User: What is the target, and where does the binder sit on it?

Model: It is the Ig-like C1-type domain of human immunoglobulin lambda-like polypeptide 1, part of the pre-B cell receptor's surrogate light chain. The site is mostly a face of beta strands, mixing hydrophobic and polar residues, with adjoining loops and a short helical stretch.

User: Here is the target sequence: PSVTLFPPSSEELQANKATLVCLMNDFYPGILTVTWKADGTPITQGVEMTTPSKQSNNKYAASSYLSLTPEQWRSRRSYSCQVMHEGSTVEKTVA

And here is the starting design, a 64-residue minibinder: SPLTPEEEKEARQALKQILPLLKAAPRYKGDSKYYNIFKAAIEKLYDGNKRKIRELLKKLAKSS

What kind of evidence is there?

Model: Every structure and outcome here is computed rather than measured.

User: The first round changes binder tyrosine 34 to methionine. What happens?

Model: Tyr34, on the binder's second helix, rests against target Phe6 and Pro7. The variant ranks about the same, so the start remains the running best. Methionine reaches both residues too, suggesting that this contact needs no aromatic ring.

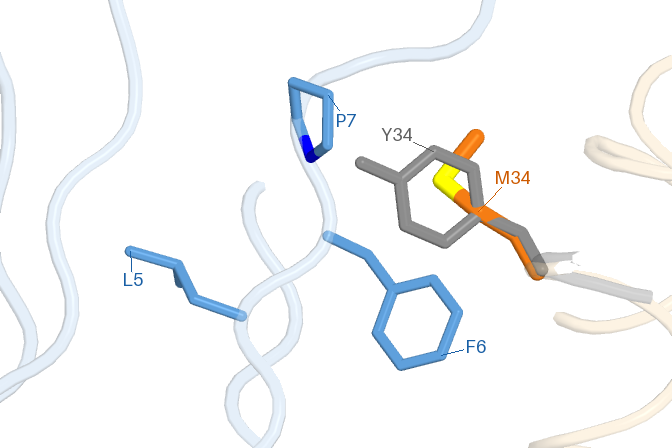
Tyrosine 34 to methionine, with the old side chain gray, the new one orange, and target Leu5, Phe6 and Pro7 blue. Throughout, dashed lines are the polar contacts of just the one model drawn; a bond that most other predictions lack is treated as absent in the text.

User: What about glutamine 17 to isoleucine?

Model: Gln17, on the first helix, lies against target Thr50, Ala61 and Ala62, hydrogen bonding to Ser53 and the backbone of both alanines. The substitution ranks far worse and is dropped. No reliable pose emerges, but a plausible cause is that isoleucine's side chain cannot form those bonds.

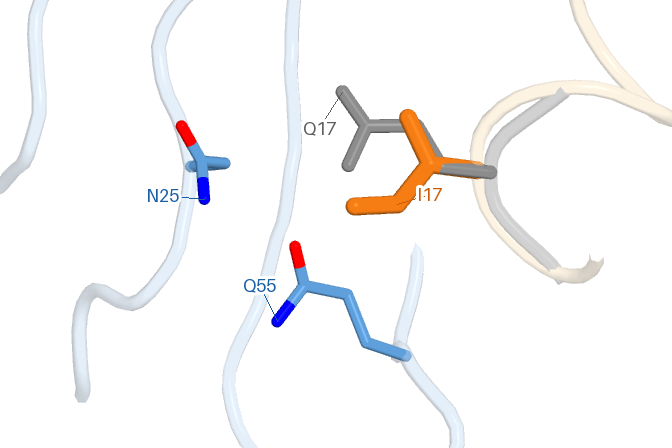
Glutamine 17 to isoleucine, with the old binder overlaid on the new pose, beside target Asn25 and Gln55.

User: And arginine 27 to proline?

Model: Arg27, also on the first helix, forms a salt bridge with target Glu12, while its backbone hydrogen bonds to target Ser9. Computed binding goes down sharply, and arginine stays. The binder's placement is uncertain; proline removes the charge and may also distort the helix.

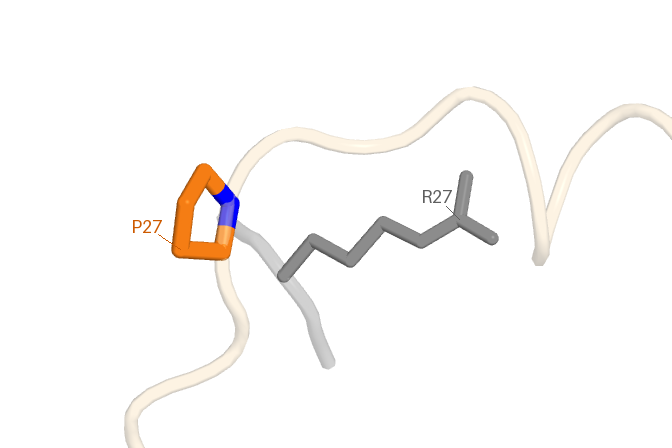
Arginine 27 to proline, with the old binder overlaid on the new pose.

User: How does proline 20 to methionine fare?

Model: Pro20 sits in the first helix against target Tyr65. This design ranks higher and becomes the running best. Met20 keeps that contact, while binder Gln13 trades a backbone hydrogen bond to target Ser53 for contact with Thr51. The contacts hardly explain the gain; removing a proline may steady the helix.

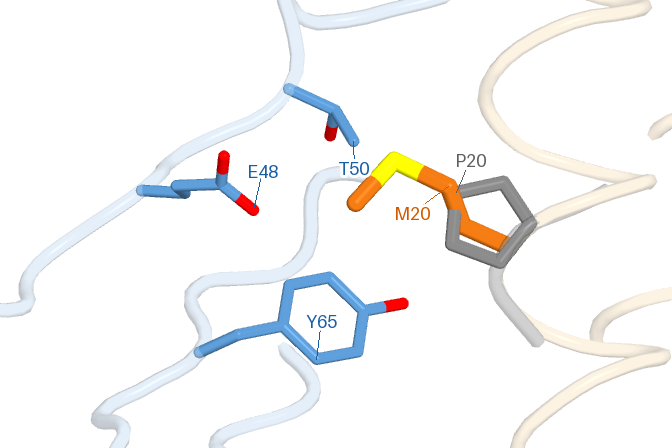
Proline 20 to methionine, near target Glu48, Thr50 and Tyr65.

User: What if glutamine 17 to leucine comes with methionine 20 to arginine?

Model: Gln17 bonds to the target backbone at Ala61 and Ala62, and Met20 leans on target Tyr65. The pair ranks far lower and is discarded. There is no trustworthy pose to inspect. Losing the glutamine's amide could be enough, as the isoleucine round suggests, but arginine's share is unknown.

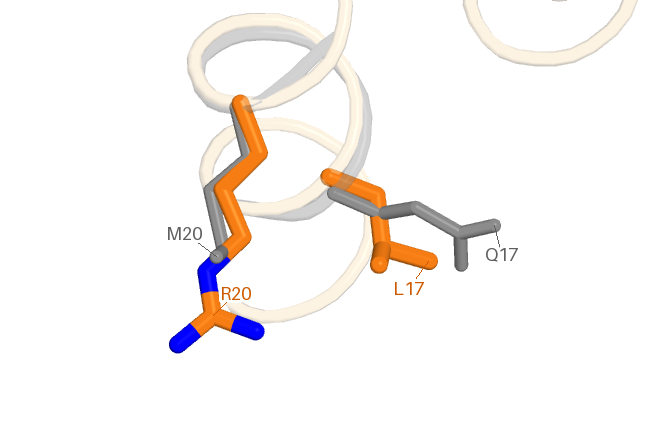
Glutamine 17 to leucine and methionine 20 to arginine, with the old binder overlaid on the new pose.

User: And glutamine 17 to tyrosine with aspartate 47 to threonine?

Model: Gln17 makes those same bonds, while Asp47, on the second helix, only grazes target Ser56. The variant is predicted to bind far more weakly, so neither is kept. Its position on the target is unresolved. A bulky ring may fit poorly where the amide sat, though the two effects cannot be separated.

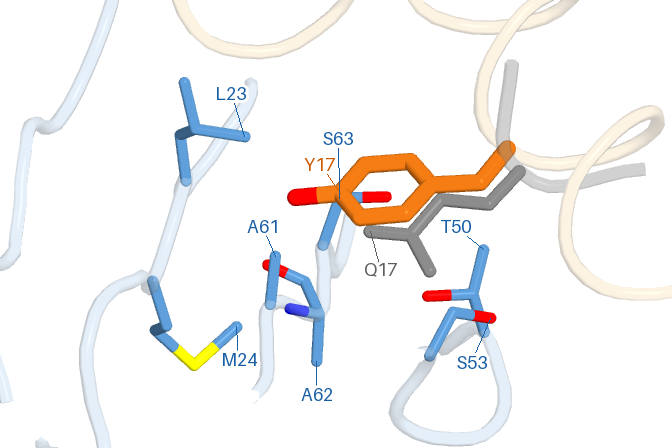
Glutamine 17 to tyrosine, among target residues including Thr50, Ser53, Ala61 and Ala62.

User: What comes of leucine 21 to tryptophan with phenylalanine 38 to alanine?

Model: Leu21, on the first helix, brushes target Leu23, Ser63 and Tyr65; Phe38, on the second, covers target Phe6 and Val21. Together the substitutions rank worse and are set aside. Trp21 presses on Leu23, but Ala38 reaches only Phe6, and binder Gln17 loses its bonds to the target backbone. Added bulk on one helix may not replace a ring lost from the other.

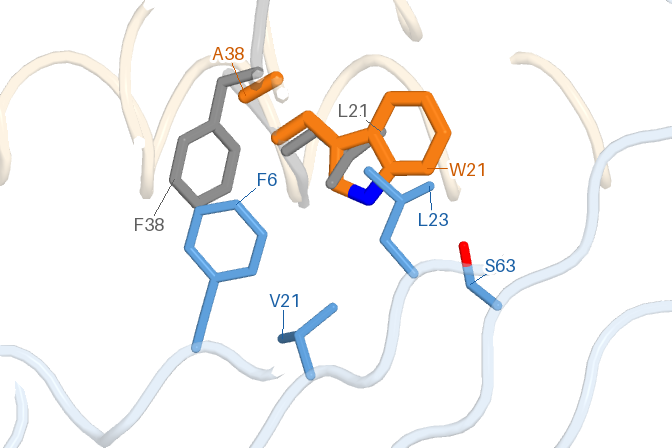
Leucine 21 to tryptophan and phenylalanine 38 to alanine, with the old binder overlaid on the new pose, near target Phe6, Val21, Leu23 and Ser63.

User: How about alanine 24 to valine with arginine 27 to tyrosine?

Model: Ala24, on the first helix, scarcely reaches target Val21, and Arg27 pairs with target Glu12. Computed binding goes up, and both substitutions join the running best. Val24 nestles against target Val21 and Tyr65. Tyr27 lies along target Glu11 and Glu12 and hydrogen bonds to Lys17, with its backbone bonding to Ser9. Broader packing seems to outweigh the lost salt bridge, though this round cannot divide the credit.

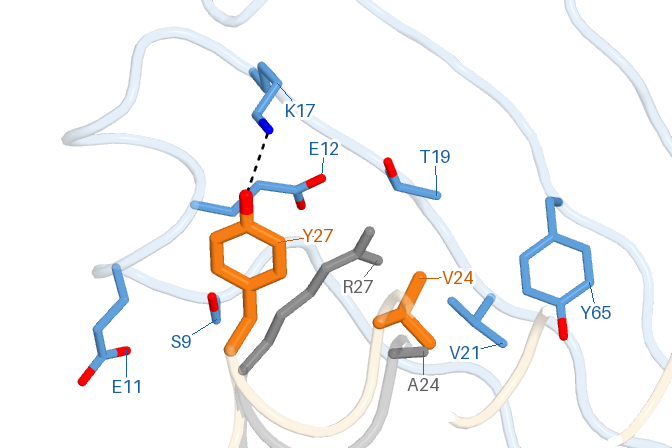
Alanine 24 to valine and arginine 27 to tyrosine, near target residues including Glu12, Lys17, Val21 and Tyr65.

User: What does methionine 20 to glutamine do?

Model: Met20 now touches target Glu48 and Tyr65. The ranking is essentially unchanged, and methionine stays. Gln20 retains the Tyr65 contact, so a neutral polar side chain of similar length appears to serve equally well.

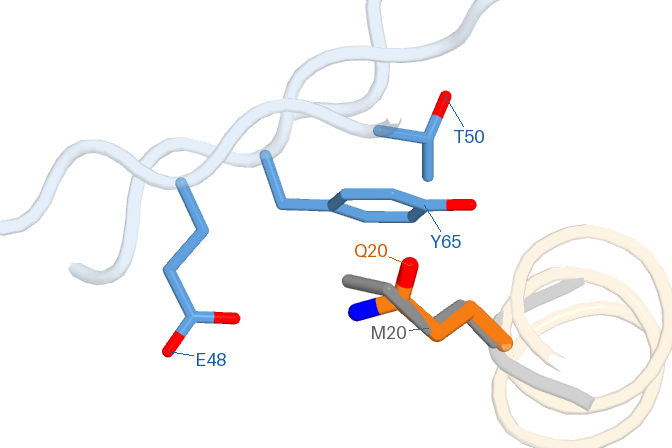
Methionine 20 to glutamine, near target Glu48, Thr50 and Tyr65.

User: And tyrosine 34 to valine?

Model: Tyr34 still rests on target Phe6 and Pro7. The variant ranks slightly higher and becomes the running best. Val34 touches only Phe6, and binder Phe38 takes over from Ala41 against target Leu23. The smaller residue may let the helix settle differently, though the gain is small.

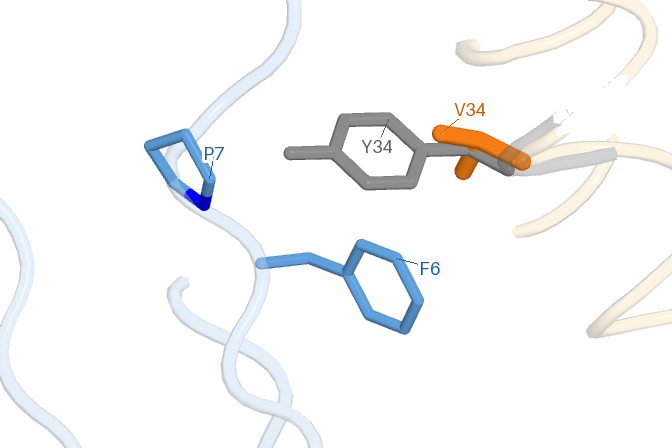
Tyrosine 34 to valine, beside target Phe6 and Pro7.

User: What about leucine 21 to tyrosine with lysine 44 to asparagine?

Model: Leu21 skims target Leu23 and Tyr65. Lys44, on the second helix, forms a salt bridge with target Asp26, touches Gln55 and bonds backbone to backbone with Ser56. This pair ranks far worse and is dropped. Tyr21 meets target Leu23 and Ser63, while Asn44 keeps the lysine's contacts except the salt bridge. That loss is a likely cause, but crowding at position 21 could contribute.

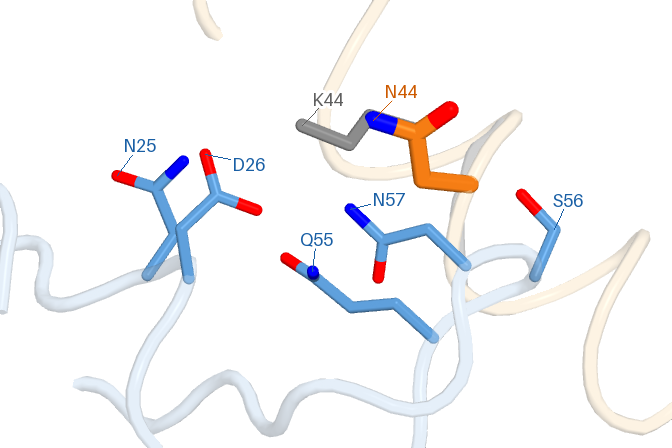
Lysine 44 to asparagine, near target residues including Asp26, Gln55 and Ser56.

User: How do valine 24 to isoleucine and tyrosine 27 to arginine fare together?

Model: Val24 contacts target Val21 and Tyr65; Tyr27 contacts target Ser9, Glu11, Glu12 and Lys17. The design ranks lower, leaving the running best unchanged. Ile24 exchanges Tyr65 for target Thr19. Arg27 regains the Glu12 salt bridge and bonds to Thr19, but lacks the Glu11 and Lys17 contacts. Either exchange might be responsible.

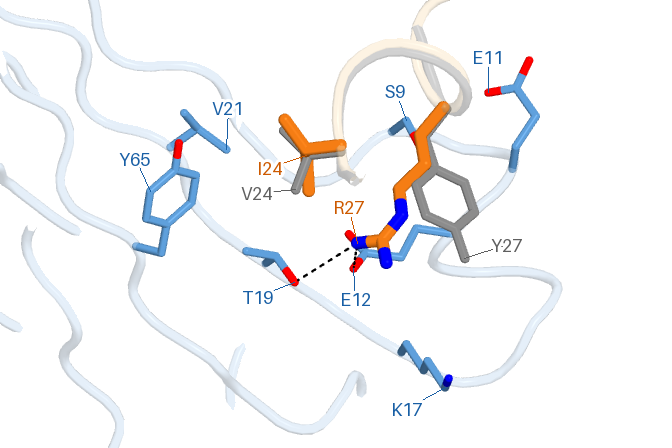
Valine 24 to isoleucine and tyrosine 27 to arginine, near target residues including Glu12, Thr19, Val21 and Tyr65.

User: And methionine 20 to tyrosine?

Model: Met20 lies against target Glu48 and Tyr65. Computed binding holds about level, so methionine remains. Tyr20 meets target Thr50 and Tyr65. Methionine, glutamine and tyrosine all reach Tyr65, and the position seems tolerant of varied uncharged side chains.

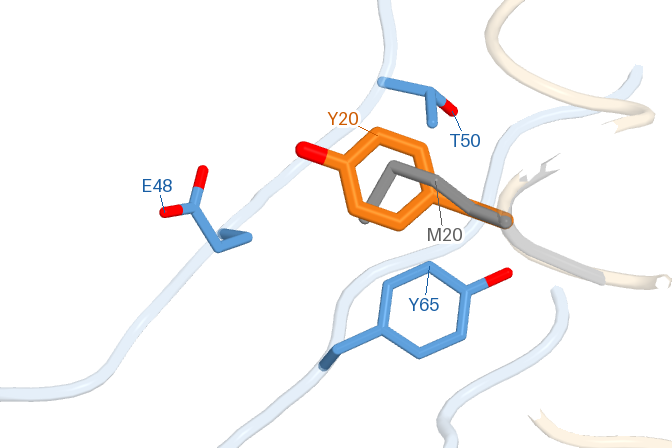
Methionine 20 to tyrosine, near target Glu48, Thr50 and Tyr65.

User: What happens with tyrosine 28 to methionine?

Model: Tyr28, on the first helix, sits against target Phe6 and Ser9 and hydrogen bonds to the backbone of Pro7. The variant is predicted to bind more weakly and is not kept. Met28 manages only a glancing contact with Ser9, probably because it has neither the ring for packing nor the hydroxyl for bonding.

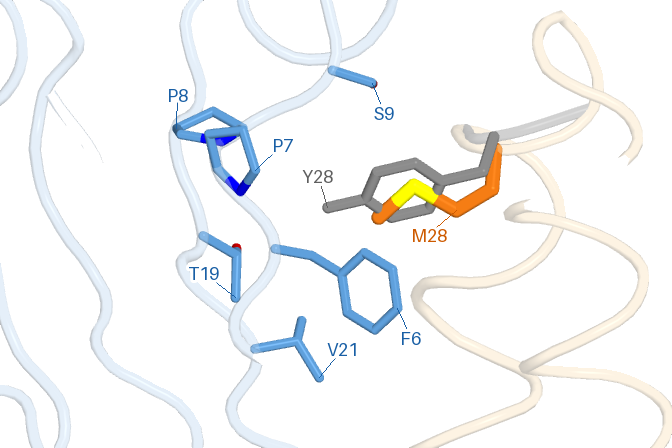
Tyrosine 28 to methionine, near target residues including Phe6, Pro7 and Ser9.

User: And valine 24 to lysine with tyrosine 27 to lysine?

Model: Val24 covers target Val21 and Tyr65, while Tyr27 spans target Ser9, Glu11, Glu12 and Lys17. Computed binding goes down steeply, and both are discarded. No dependable pose is found. Lys24 might put a charge against a hydrophobic patch, and Lys27 lacks the ring's broad surface, but neither effect is isolated.

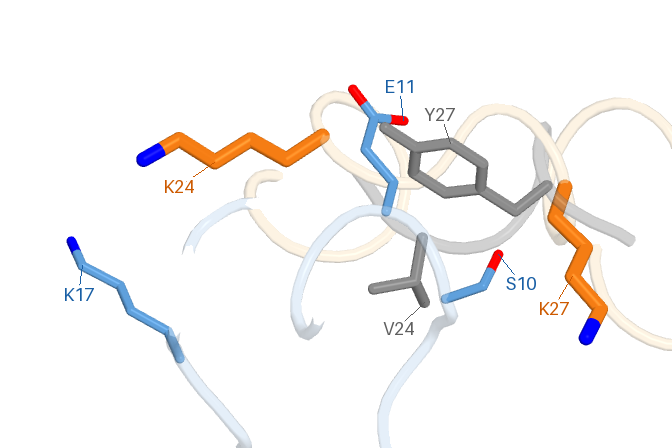
Valine 24 to lysine and tyrosine 27 to lysine, with the old binder overlaid on the new pose, near target Ser10, Glu11 and Lys17.

User: What does tyrosine 27 to arginine do alone?

Model: Tyr27 lies along target Glu11 and Glu12 and bonds to Lys17 and Ser9. Arginine ranks worse, so tyrosine stays. Arg27 again pairs with Glu12 and bonds to target Thr19, but Glu11 and Lys17 are released, and binder Val24 loses target Val21. This isolates a preference for tyrosine, whose fit apparently matters more here than complementary charge.

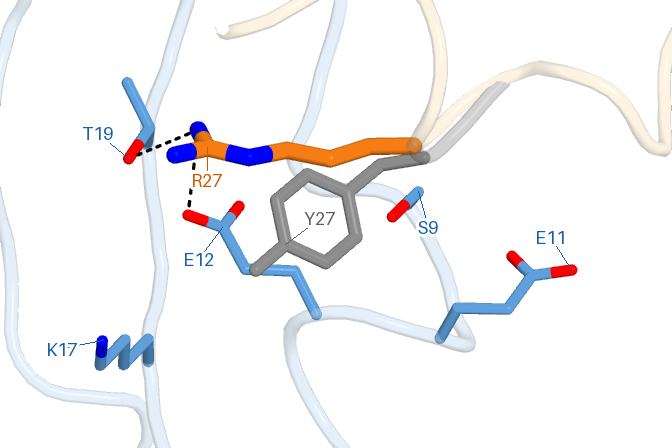
Tyrosine 27 to arginine, near target Ser9, Glu11, Glu12, Lys17 and Thr19.

User: How about glutamine 17 to tyrosine with glycine 48 to lysine?

Model: Gln17 bonds to the backbone of target Ala61 and Ala62; Gly48, on the second helix, lightly meets target Lys54, Gln55 and Ser56. The pair ranks lower and is not carried forward. Lys48 lies against that stretch and hydrogen bonds to target Asn58. Tyr17 touches target Ala61, Ala62 and Ser63 without the backbone bonds, while binder Val24 and Tyr28 lose packing. The ring may displace the first helix, costing more than lysine adds.

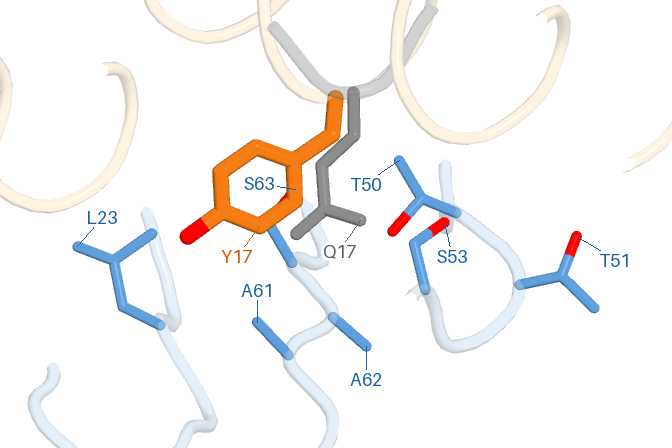
Glutamine 17 to tyrosine, among target residues including Thr50, Ala61, Ala62 and Ser63.

User: And methionine 20 to glutamate with tyrosine 27 to arginine?

Model: Met20 touches target Glu48 and Tyr65, and Tyr27 occupies the patch around target Glu12 and Lys17. This variant ranks far lower, so the running best stands. Its pose is too uncertain to read. Arginine alone costs less, which suggests glutamate adds a penalty, perhaps through repulsion from Glu48.

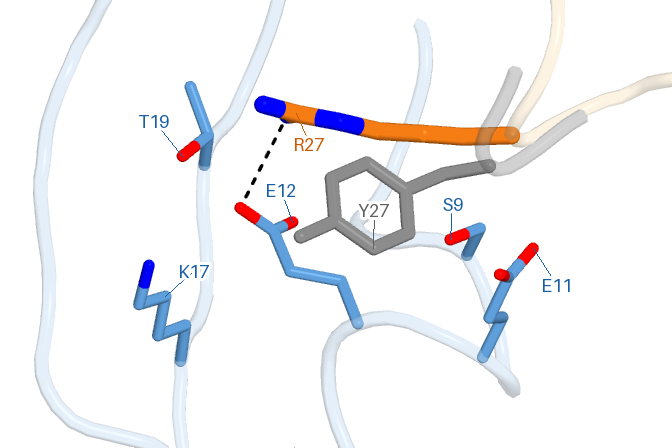
Tyrosine 27 to arginine, shown with target Ser9, Glu11, Glu12, Lys17 and Thr19.

User: What about tyrosine 28 to histidine?

Model: Tyr28 contacts target Phe6 and Ser9 and bonds to the Pro7 backbone. Computed binding goes down, and tyrosine is retained. His28 keeps only Ser9. As with methionine, the Phe6 contact and Pro7 bond disappear, so tyrosine's reach and hydroxyl probably both matter.

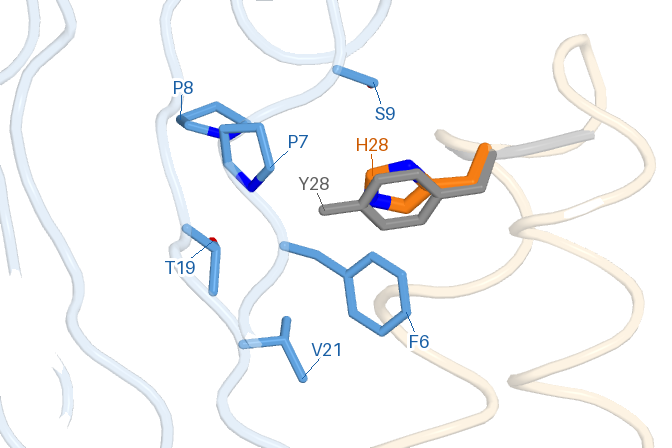
Tyrosine 28 to histidine, near target residues including Phe6, Pro7 and Ser9.

User: Which design is best overall?

Model: It combines proline 20 to methionine, alanine 24 to valine, arginine 27 to tyrosine and tyrosine 34 to valine. It ranks far better than the start, and its interface is predicted with confidence.

Its sequence is: SPLTPEEEKEARQALKQILMLLKVAPYYKGDSKVYNIFKAAIEKLYDGNKRKIRELLKKLAKSS

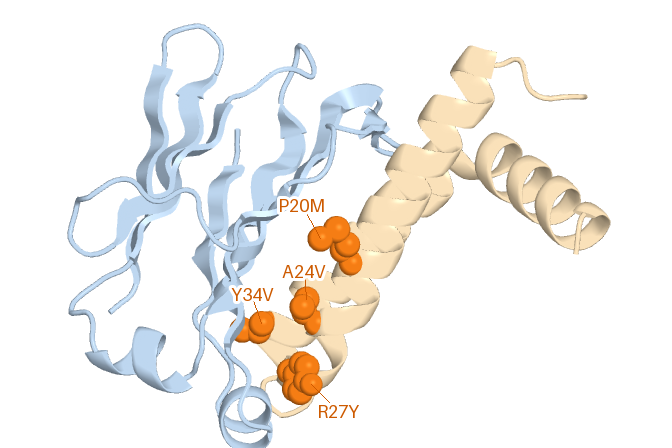
The whole final complex, with the target pale blue, the binder pale orange, and side chains that differ from the start as orange spheres.

User: What does this target want from a binder?

Model: On the first helix, the predictions favor side chains that hydrogen bond to the target's backbone: Gln17 to Ala61 and Ala62, and Tyr28 to Pro7, with its ring against Phe6. They prefer tyrosine to arginine at position 27, beside target Glu11, Glu12 and Lys17. A compact hydrophobic residue such as Val24 appears to suit target Val21 and Tyr65, although that position is never varied alone. Position 20 accepts methionine, glutamine or tyrosine against Tyr65.

On the second helix, the favored design keeps aromatic Phe38 over target Phe6, Val21 and Leu23, and positively charged Lys44 opposite target Asp26, though the evidence for both comes from paired substitutions. Binder Ile37 and Val34 add hydrophobic cover for Phe6, with valine only slightly preferred at 34.

The predictions argue against proline at 20 or 27 and against replacing Gln17 or Tyr28. More tentatively, since these come only in pairs, they disfavor charged residues at 20 or 24, large rings at 21, and giving up Phe38's ring or Lys44's salt bridge.